# Minibinder design against a PemK/MazF family toxin

The target is a PemK/MazF family toxin from a type II toxin-antitoxin system. Its site combines two helical segments, neighbouring strands and the loop at the C-terminus, and the starting binder was an 85-residue design with three helices.

Target sequence: MTSLSAGDVVWADFDPIRGSEQGGVRPAIVLTALEFHQVSAKAVVCPVTRNPGLWPTKIRLPETMKTQGFVLADQIRTLHRSERGFRFIEHAPDEVLADVRAIVGSILGISG

Starting binder sequence: DEDEGMTDKEKRKEAKRLLRKMRRLVREIEKYSKNADKEVNQFAGSFVFIRDSDDPEDALRVARWAHRKLRKRLAAAIAEAEANQ

This is the structural model for those sequences.
Amino acid sequence: MTSLSAGDVVWADFDPIRGSEQGGVRPAIVLTALEFHQVSAKAVVCPVTRNPGLWPTKIRLPETMKTQGFVLADQIRTLHRSERGFRFIEHAPDEVLADVRAIVGSILGISG
Amino acid sequence: DEDEGMTDKEKRKEAKRLLRKMRRLVREIEKYSKNADKEVNQFAGSFVFIRDSDDPEDALRVARWAHRKLRKRLAAAIAEAEANQ
């Protein structure tokens, strides 16, 4: 999907997994930009879960979105788009993408 | 081009070197831009990709591309700061 943009929410297959990673087909928010997808067949994504459990890095999705749940910003994955069955759901509000990127940036030590 | 003949180990070493240069560029952007965090956070996905890719050629290719993009962003931030003096 070369038209995929940062902030898009897609269905993606996260299997196979290692250890306690989130598996299965689930929604994910895309962090990599359209220009990145022109130089790579992959995308960097964070999975979405409906599990309300504990965690400091979960970002609650606004109720205005079709996708409901929490973004797991600490379970970021690099996935091959076509092999993982990426299927577009919706484009998230800009502030959602910014919030996810801020947590990931802090984890990486590039901002904060 | 410059990565012809490089081993996988050499490609990973170069990608890590470029990632360190990217981190220094981020700190430089912070000196000139009022919206530095927002600007550098746009590269979060690229940083993760370079760090985590299991394909050394992919990691190096993306590292070179992302490093170039950050250099252009820094140049723009400097130019904007000087224009506002």

Every structure and every effect on binding described here came from computation, not from experiment. Each candidate was compared with the parent sequence, meaning the best design up to that point.

## 1. Position 13

Arginine in place of the binder's Lys13 left predicted binding essentially unchanged. Neither side chain made lasting contact with the target from this part of helix 1, and the swap preserved the positive charge. The mutation was not kept.

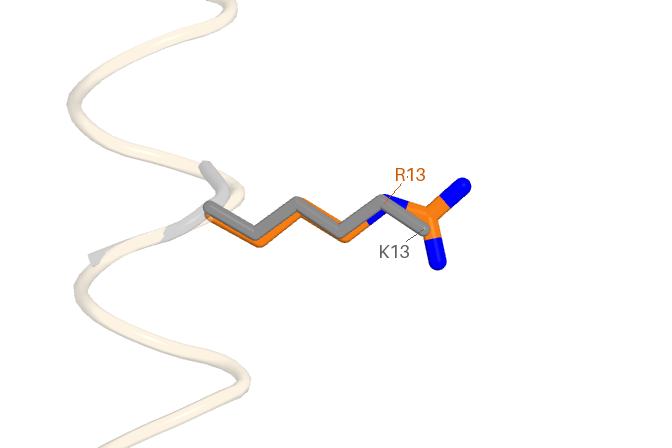
Arginine in place of Lys13, with the old side chain gray and the new one orange; target residues, blue in these close-ups, are too distant to appear. The close-ups each come from a single predicted structure, whose polar contacts are dashed; the description keeps to bonds found in a majority of the models.

## 2. Positions 44 and 46

With valine in place of Ala44 and alanine in place of Ser46, the candidate ranked about level with the parent sequence. In helix 2, Ala44 had rested against the target's Val104, and the larger valine also reached Arg101 and Leu108. Position 46 lost its faint contact with the target's Thr32 and Phe36, and the binder's Gln42 left Arg101. Gains and losses may have cancelled, and neither mutation was carried forward.

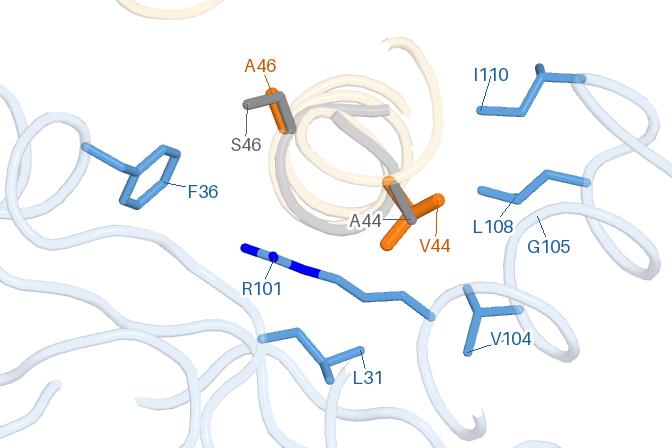
Valine in place of Ala44 and alanine in place of Ser46, with target residues including Phe36, Arg101, Val104 and Leu108.

## 3. Positions 23 and 41

Lysine in place of Arg23, together with arginine in place of Asn41, greatly reduced predicted binding. Arg23 had hydrogen-bonded to the backbone of the target's Leu108, which lysine only grazed. Arg41 lay against the target's Arg101 and Ala102 but lacked asparagine's hydrogen bond to Ser111, and the binder's Asp37 lost Ser111 too. A weaker hold on the C-terminal region, or the pairing of like charges, could explain the drop.

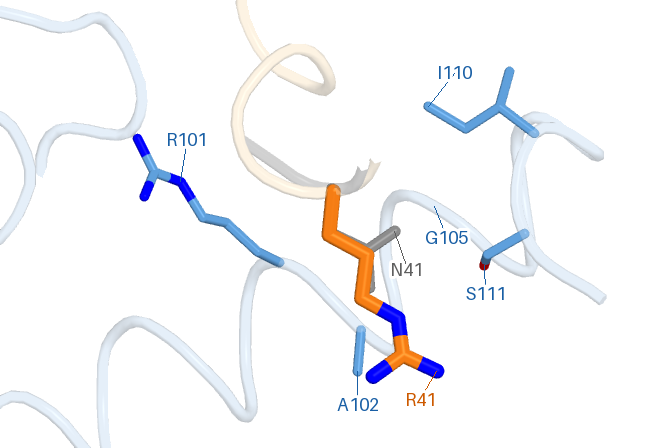
Arginine in place of Asn41, near the target's Arg101, Ala102 and Ser111.

## 4. Position 44

The candidate with glycine in place of Ala44 ranked far lower, and its complex could not be modelled reliably. Glycine removed the methyl group that had met the target's Val104. It also favors helices much less than alanine does, so both packing and the stability of helix 2 may have suffered.

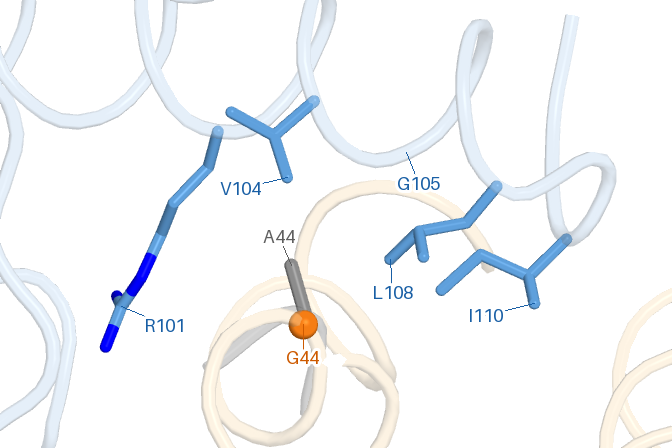
Glycine in place of Ala44, laid onto the parent's pose beside the target's Val104, Gly105 and Leu108.

## 5. Position 47

Predicted binding fell sharply with leucine in place of Phe47. The aromatic ring in helix 2 had spanned the target's Leu108 and Ile110, whereas leucine reached only Ile110. Hydrophobic character alone was apparently not enough, and this patch seemed to need the breadth of the ring.

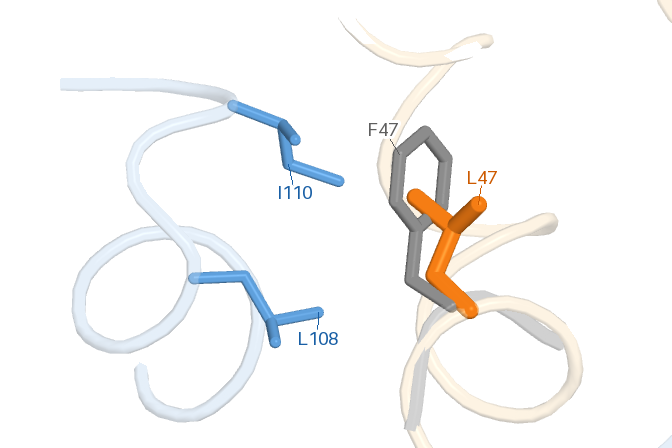
Leucine in place of Phe47, next to the target's Leu108 and Ile110.

## 6. Position 44

Arginine in place of Ala44 ranked far below the parent sequence. No dependable binding arrangement emerged. Where alanine had sat against the target's Val104, a long, charged side chain would probably be crowded, and it would bring positive charge close to the target's Arg101.

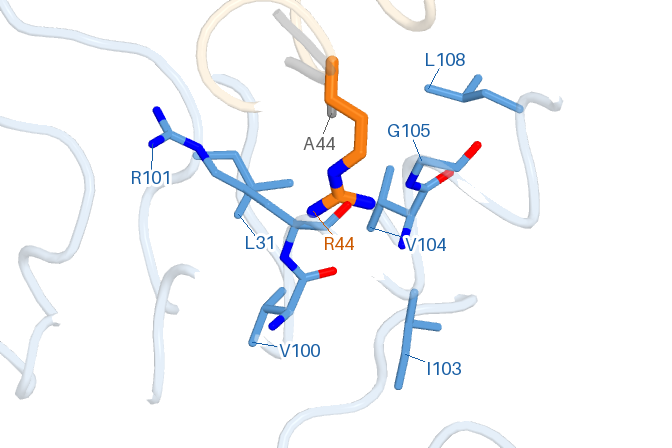
Arginine in place of Ala44, laid onto the parent's pose among the target's Arg101, Val104 and Leu108.

## 7. Positions 48 and 58

Combining glycine in place of Val48 with tyrosine in place of Asp58 reduced predicted binding severely and left the binder's placement uncertain. Val48 in helix 2 had filled a hydrophobic patch formed by the target's Val44, Ile76 and Leu108, while Asp58 in helix 3 had made a salt bridge with Lys42. Glycine cannot fill that space and tyrosine lacks the charge, so either loss could have been responsible.

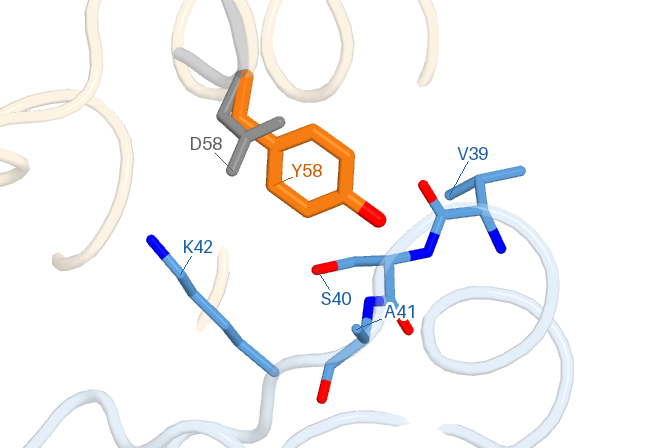
Tyrosine in place of Asp58, laid onto the parent's pose near the target's Val39 and Lys42.

## 8. Positions 23 and 37

A candidate carrying serine in place of Arg23 and glutamine in place of Asp37 ranked much lower. Serine, presumably too short, lost the hydrogen bond to the backbone of the target's Leu108. Asp37 in helix 2 had sat against the target's Ser111, but glutamine only brushed Ser111 and Gly112. Both mutations loosened contact with the C-terminal region, and their shares could not be separated.

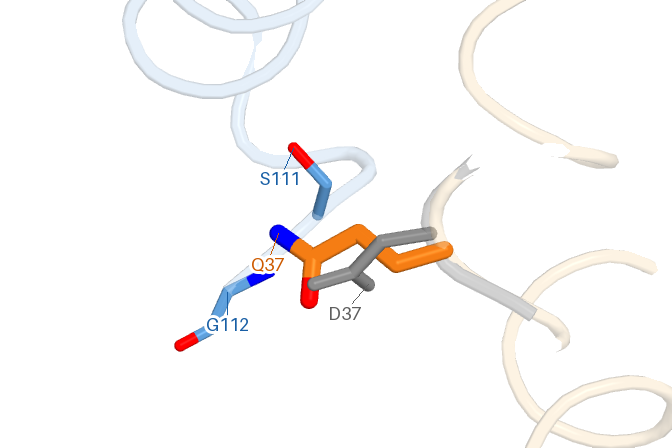
Glutamine in place of Asp37, beside the target's Ser111 and Gly112.

## 9. Position 65

With methionine in place of Trp65, predicted binding was greatly reduced and the model gave no trustworthy complex. From helix 3, tryptophan had covered the target's Glu35, Phe36 and Val39. A narrow, flexible methionine probably could not replace the broad, rigid indole over this helical surface.

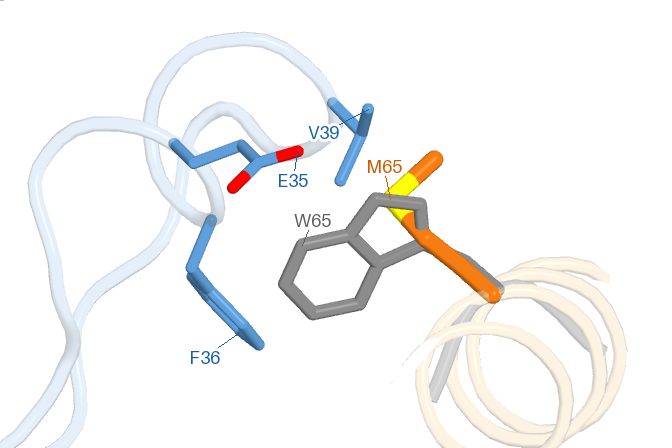
Methionine in place of Trp65, laid onto the parent's pose by the target's Glu35, Phe36 and Val39.

## 10. Positions 37 and 44

Tyrosine in place of Asp37 and threonine in place of Ala44 together ranked far lower. The parent's contacts with the target's Ser111 and Val104, respectively, gave way to an uncertain pose. Threonine is about the size of the valine tolerated in candidate 2, so size at position 44 was an unlikely explanation. Its polar hydroxyl, or the bulky and uncharged tyrosine at 37, was more plausible.

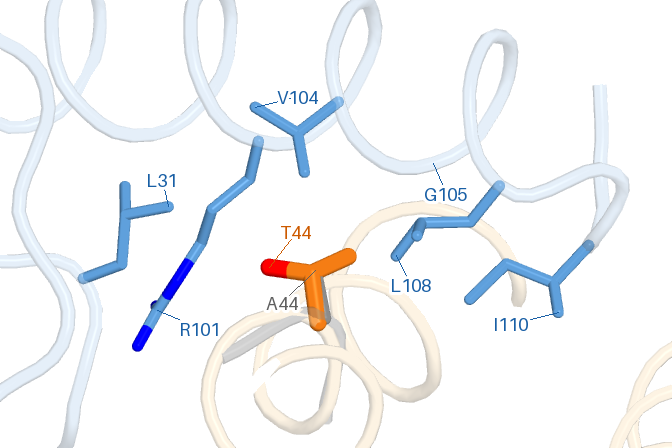
Threonine in place of Ala44, with the target's Arg101, Val104 and Leu108 nearby.

## 11. Positions 26 and 44

Methionine in place of Val26, paired with glutamine in place of Ala44, brought a large fall in predicted binding. The binder could not be positioned with confidence. Val26 in helix 1 had touched the target's Ile110, and Ala44 had touched Val104. Both replacements were longer and may have crowded these close hydrophobic contacts, with glutamine also adding polarity, but neither was tested alone.

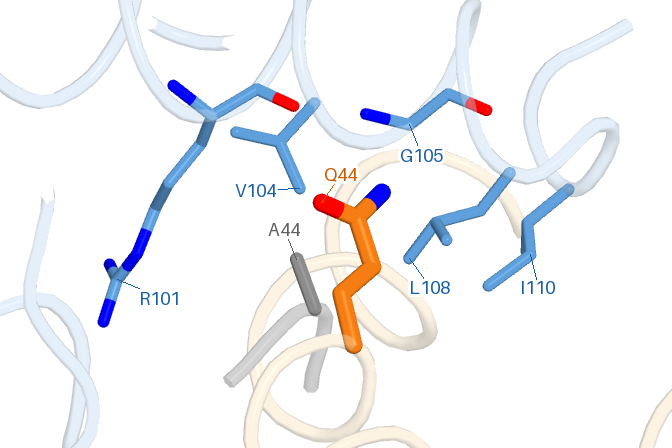
Glutamine in place of Ala44, near the target's Arg101, Val104 and Leu108.

## 12. Position 51

The ranking dropped steeply with valine in place of Arg51. Arginine had only skimmed the target's Ile76 and Leu108, and valine made no persistent contact. Elsewhere, the binder's Asp52 gained a hydrogen bond to the target's Thr78, while Gln42 lost contact with Arg101. These small shifts did not explain so large an effect.

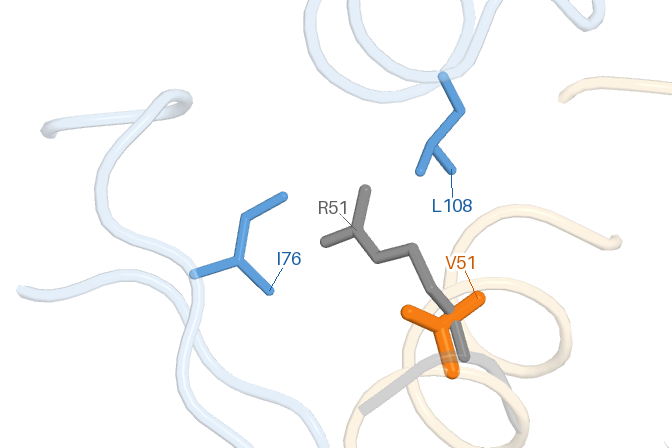
Valine in place of Arg51, with the target's Ile76 and Leu108.

## 13. Positions 49 and 65

Valine in place of both Phe49 and Trp65 left predicted binding much reduced, without a credible model of the complex. Phe49 in helix 2 had nestled among the target's Phe36, Lys42, Val44 and Thr78, and Trp65 had covered Glu35, Phe36 and Val39. Small valines would likely leave gaps around Phe36. Since replacing Trp65 alone had already been damaging, the cost at position 49 remained unknown.

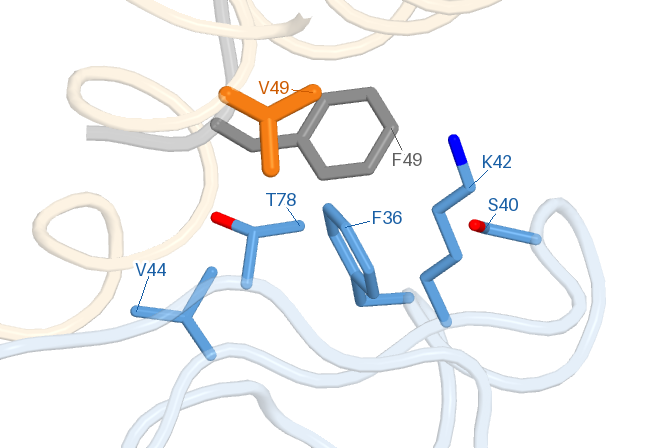
Valine in place of Phe49, laid onto the parent's pose among the target's Phe36, Lys42, Val44 and Thr78.

## 14. Positions 45 and 58

With alanine in place of Gly45 and glutamate in place of Asp58, the candidate ranked higher. Glycine had scarcely reached the target's Leu31, Thr32 and Val44, whereas alanine's methyl group settled against them and may also have steadied helix 2. The longer glutamate kept the salt bridge to the target's Lys42 and added packing against it. Either or both could have helped, and both entered the parent sequence.

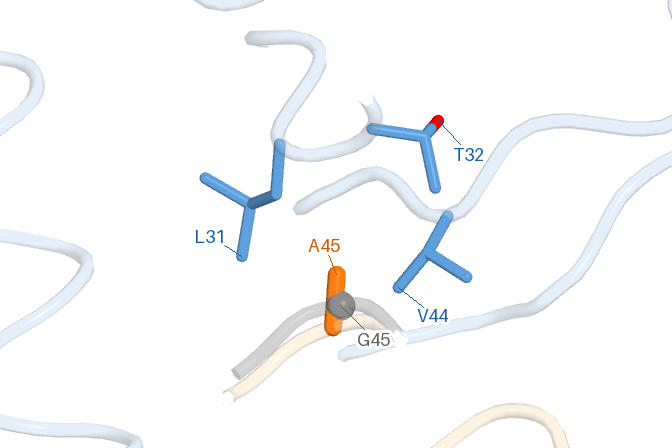
Alanine in place of Gly45, facing the target's Leu31, Thr32 and Val44.

## 15. Positions 48 and 65

Isoleucine in place of Val48 and valine in place of Trp65 ranked far below the new parent sequence. No reliable pose was found. In the parent, Val48 had met the target's Ile76 and Leu108, and Trp65 had lain over Glu35 and Phe36. Given candidate 9, losing the indole was the likelier cause, although a contribution from isoleucine could not be excluded.

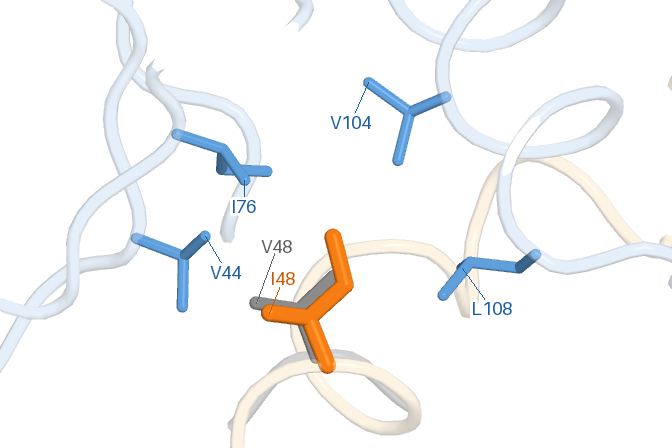
Isoleucine in place of Val48, laid onto the parent's pose by the target's Val44, Ile76, Val104 and Leu108.

## 16. Position 37

Serine in place of Asp37 reduced predicted binding. The shorter, neutral side chain no longer held contact with the target's Ser111, and a new contact between the binder's Asn41 and the target's Ala102 did not compensate. With glutamine and tyrosine also appearing in lower-ranked candidates, aspartate's combination of size and charge seemed to suit this spot.

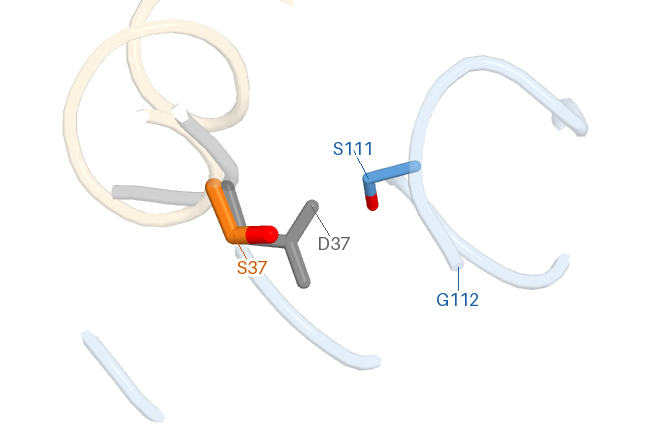
Serine in place of Asp37, near the target's Ser111 and Gly112.

## 17. Position 23

Predicted binding improved with tyrosine in place of Arg23. Tyrosine preserved the hydrogen bond to the backbone of the target's Leu108 and also laid its ring against Ile110. The binder's Asp37 gained a hydrogen bond to the backbone of Gly112, Val40 met Ile110, and Phe47 regained contact with Leu108. Pairing a hydrogen-bond donor with a hydrophobic ring probably seated the C-terminal region more snugly, and the mutation joined the parent sequence.

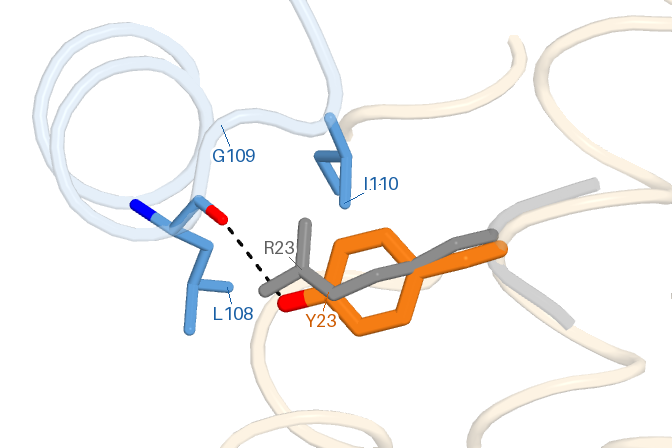
Tyrosine in place of Arg23, alongside the target's Leu108, Gly109 and Ile110.

## 18. Positions 48 and 69

The candidate with isoleucine in place of Val48 and leucine in place of Lys69 ranked lower. Isoleucine retained valine's contacts with the target's Val44, Ile76 and Leu108 and added Val104. Leucine, in helix 3, gave up lysine's salt bridge to the target's Glu35 and found no other partner. The lost charge pair was a plausible cause, though crowding by isoleucine remained possible. Neither mutation was kept.

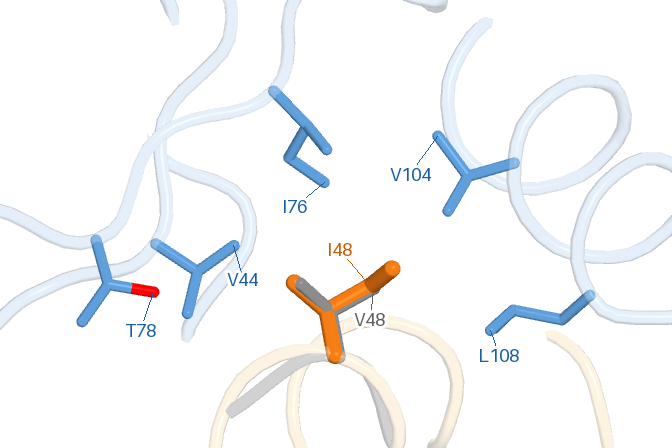
Isoleucine in place of Val48, surrounded by the target's Val44, Ile76, Thr78, Val104 and Leu108.

## The resulting design

Candidate 17 was the best overall, with tyrosine in place of Arg23, alanine in place of Gly45 and glutamate in place of Asp58. It ranked far higher than the starting binder, and its interface was predicted with confidence.

Final binder sequence: DEDEGMTDKEKRKEAKRLLRKMYRLVREIEKYSKNADKEVNQFAASFVFIRDSDDPEEALRVARWAHRKLRKRLAAAIAEAEANQ

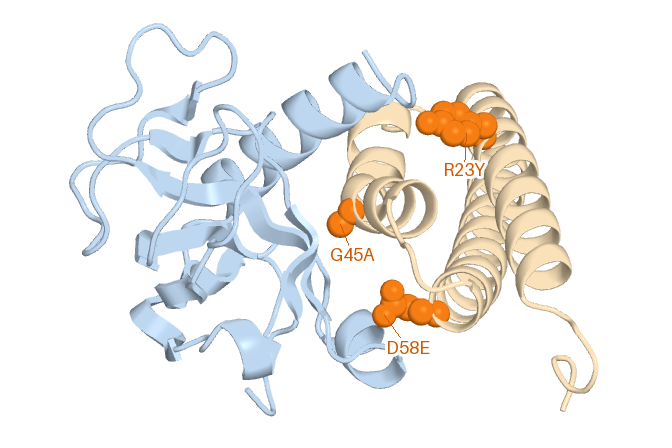
The final complex, with the target pale blue, the binder pale orange and the side chains that differ from the start as orange spheres.

## What the predictions favor

The predictions favor a close hydrophobic fit along binder helix 2. That means a small nonpolar side chain at 44 against the target's Val104, alanine at 45 against Leu31, Thr32 and Val44, and valine at 48 against Val44, Ile76 and Leu108. Large aromatics cover the broader surfaces: Phe47 on the target's Leu108 and Ile110, and Phe49 and Trp65 around Phe36. The evidence is most direct for Phe47 and Trp65.

At the target's C-terminal region, the models favor packing combined with hydrogen bonds. The binder's Tyr23 supplies both, Val26 and Val40 help enclose Ile110, and Arg27, Asp37 and Asn41 bond to Gly109, Gly112 and Ser111, respectively. On helix 3, they favor complementary charges, with Glu58 facing the target's Lys42 and Lys69 facing Glu35, though neither was varied alone.

Changes to avoid include shrinking the interface aromatics, putting glycine or a long polar side chain at 44, shortening Asp37 and removing the salt bridges. Arg51 is also worth keeping, since valine there sharply reduced predicted binding despite arginine's slight contact with the target.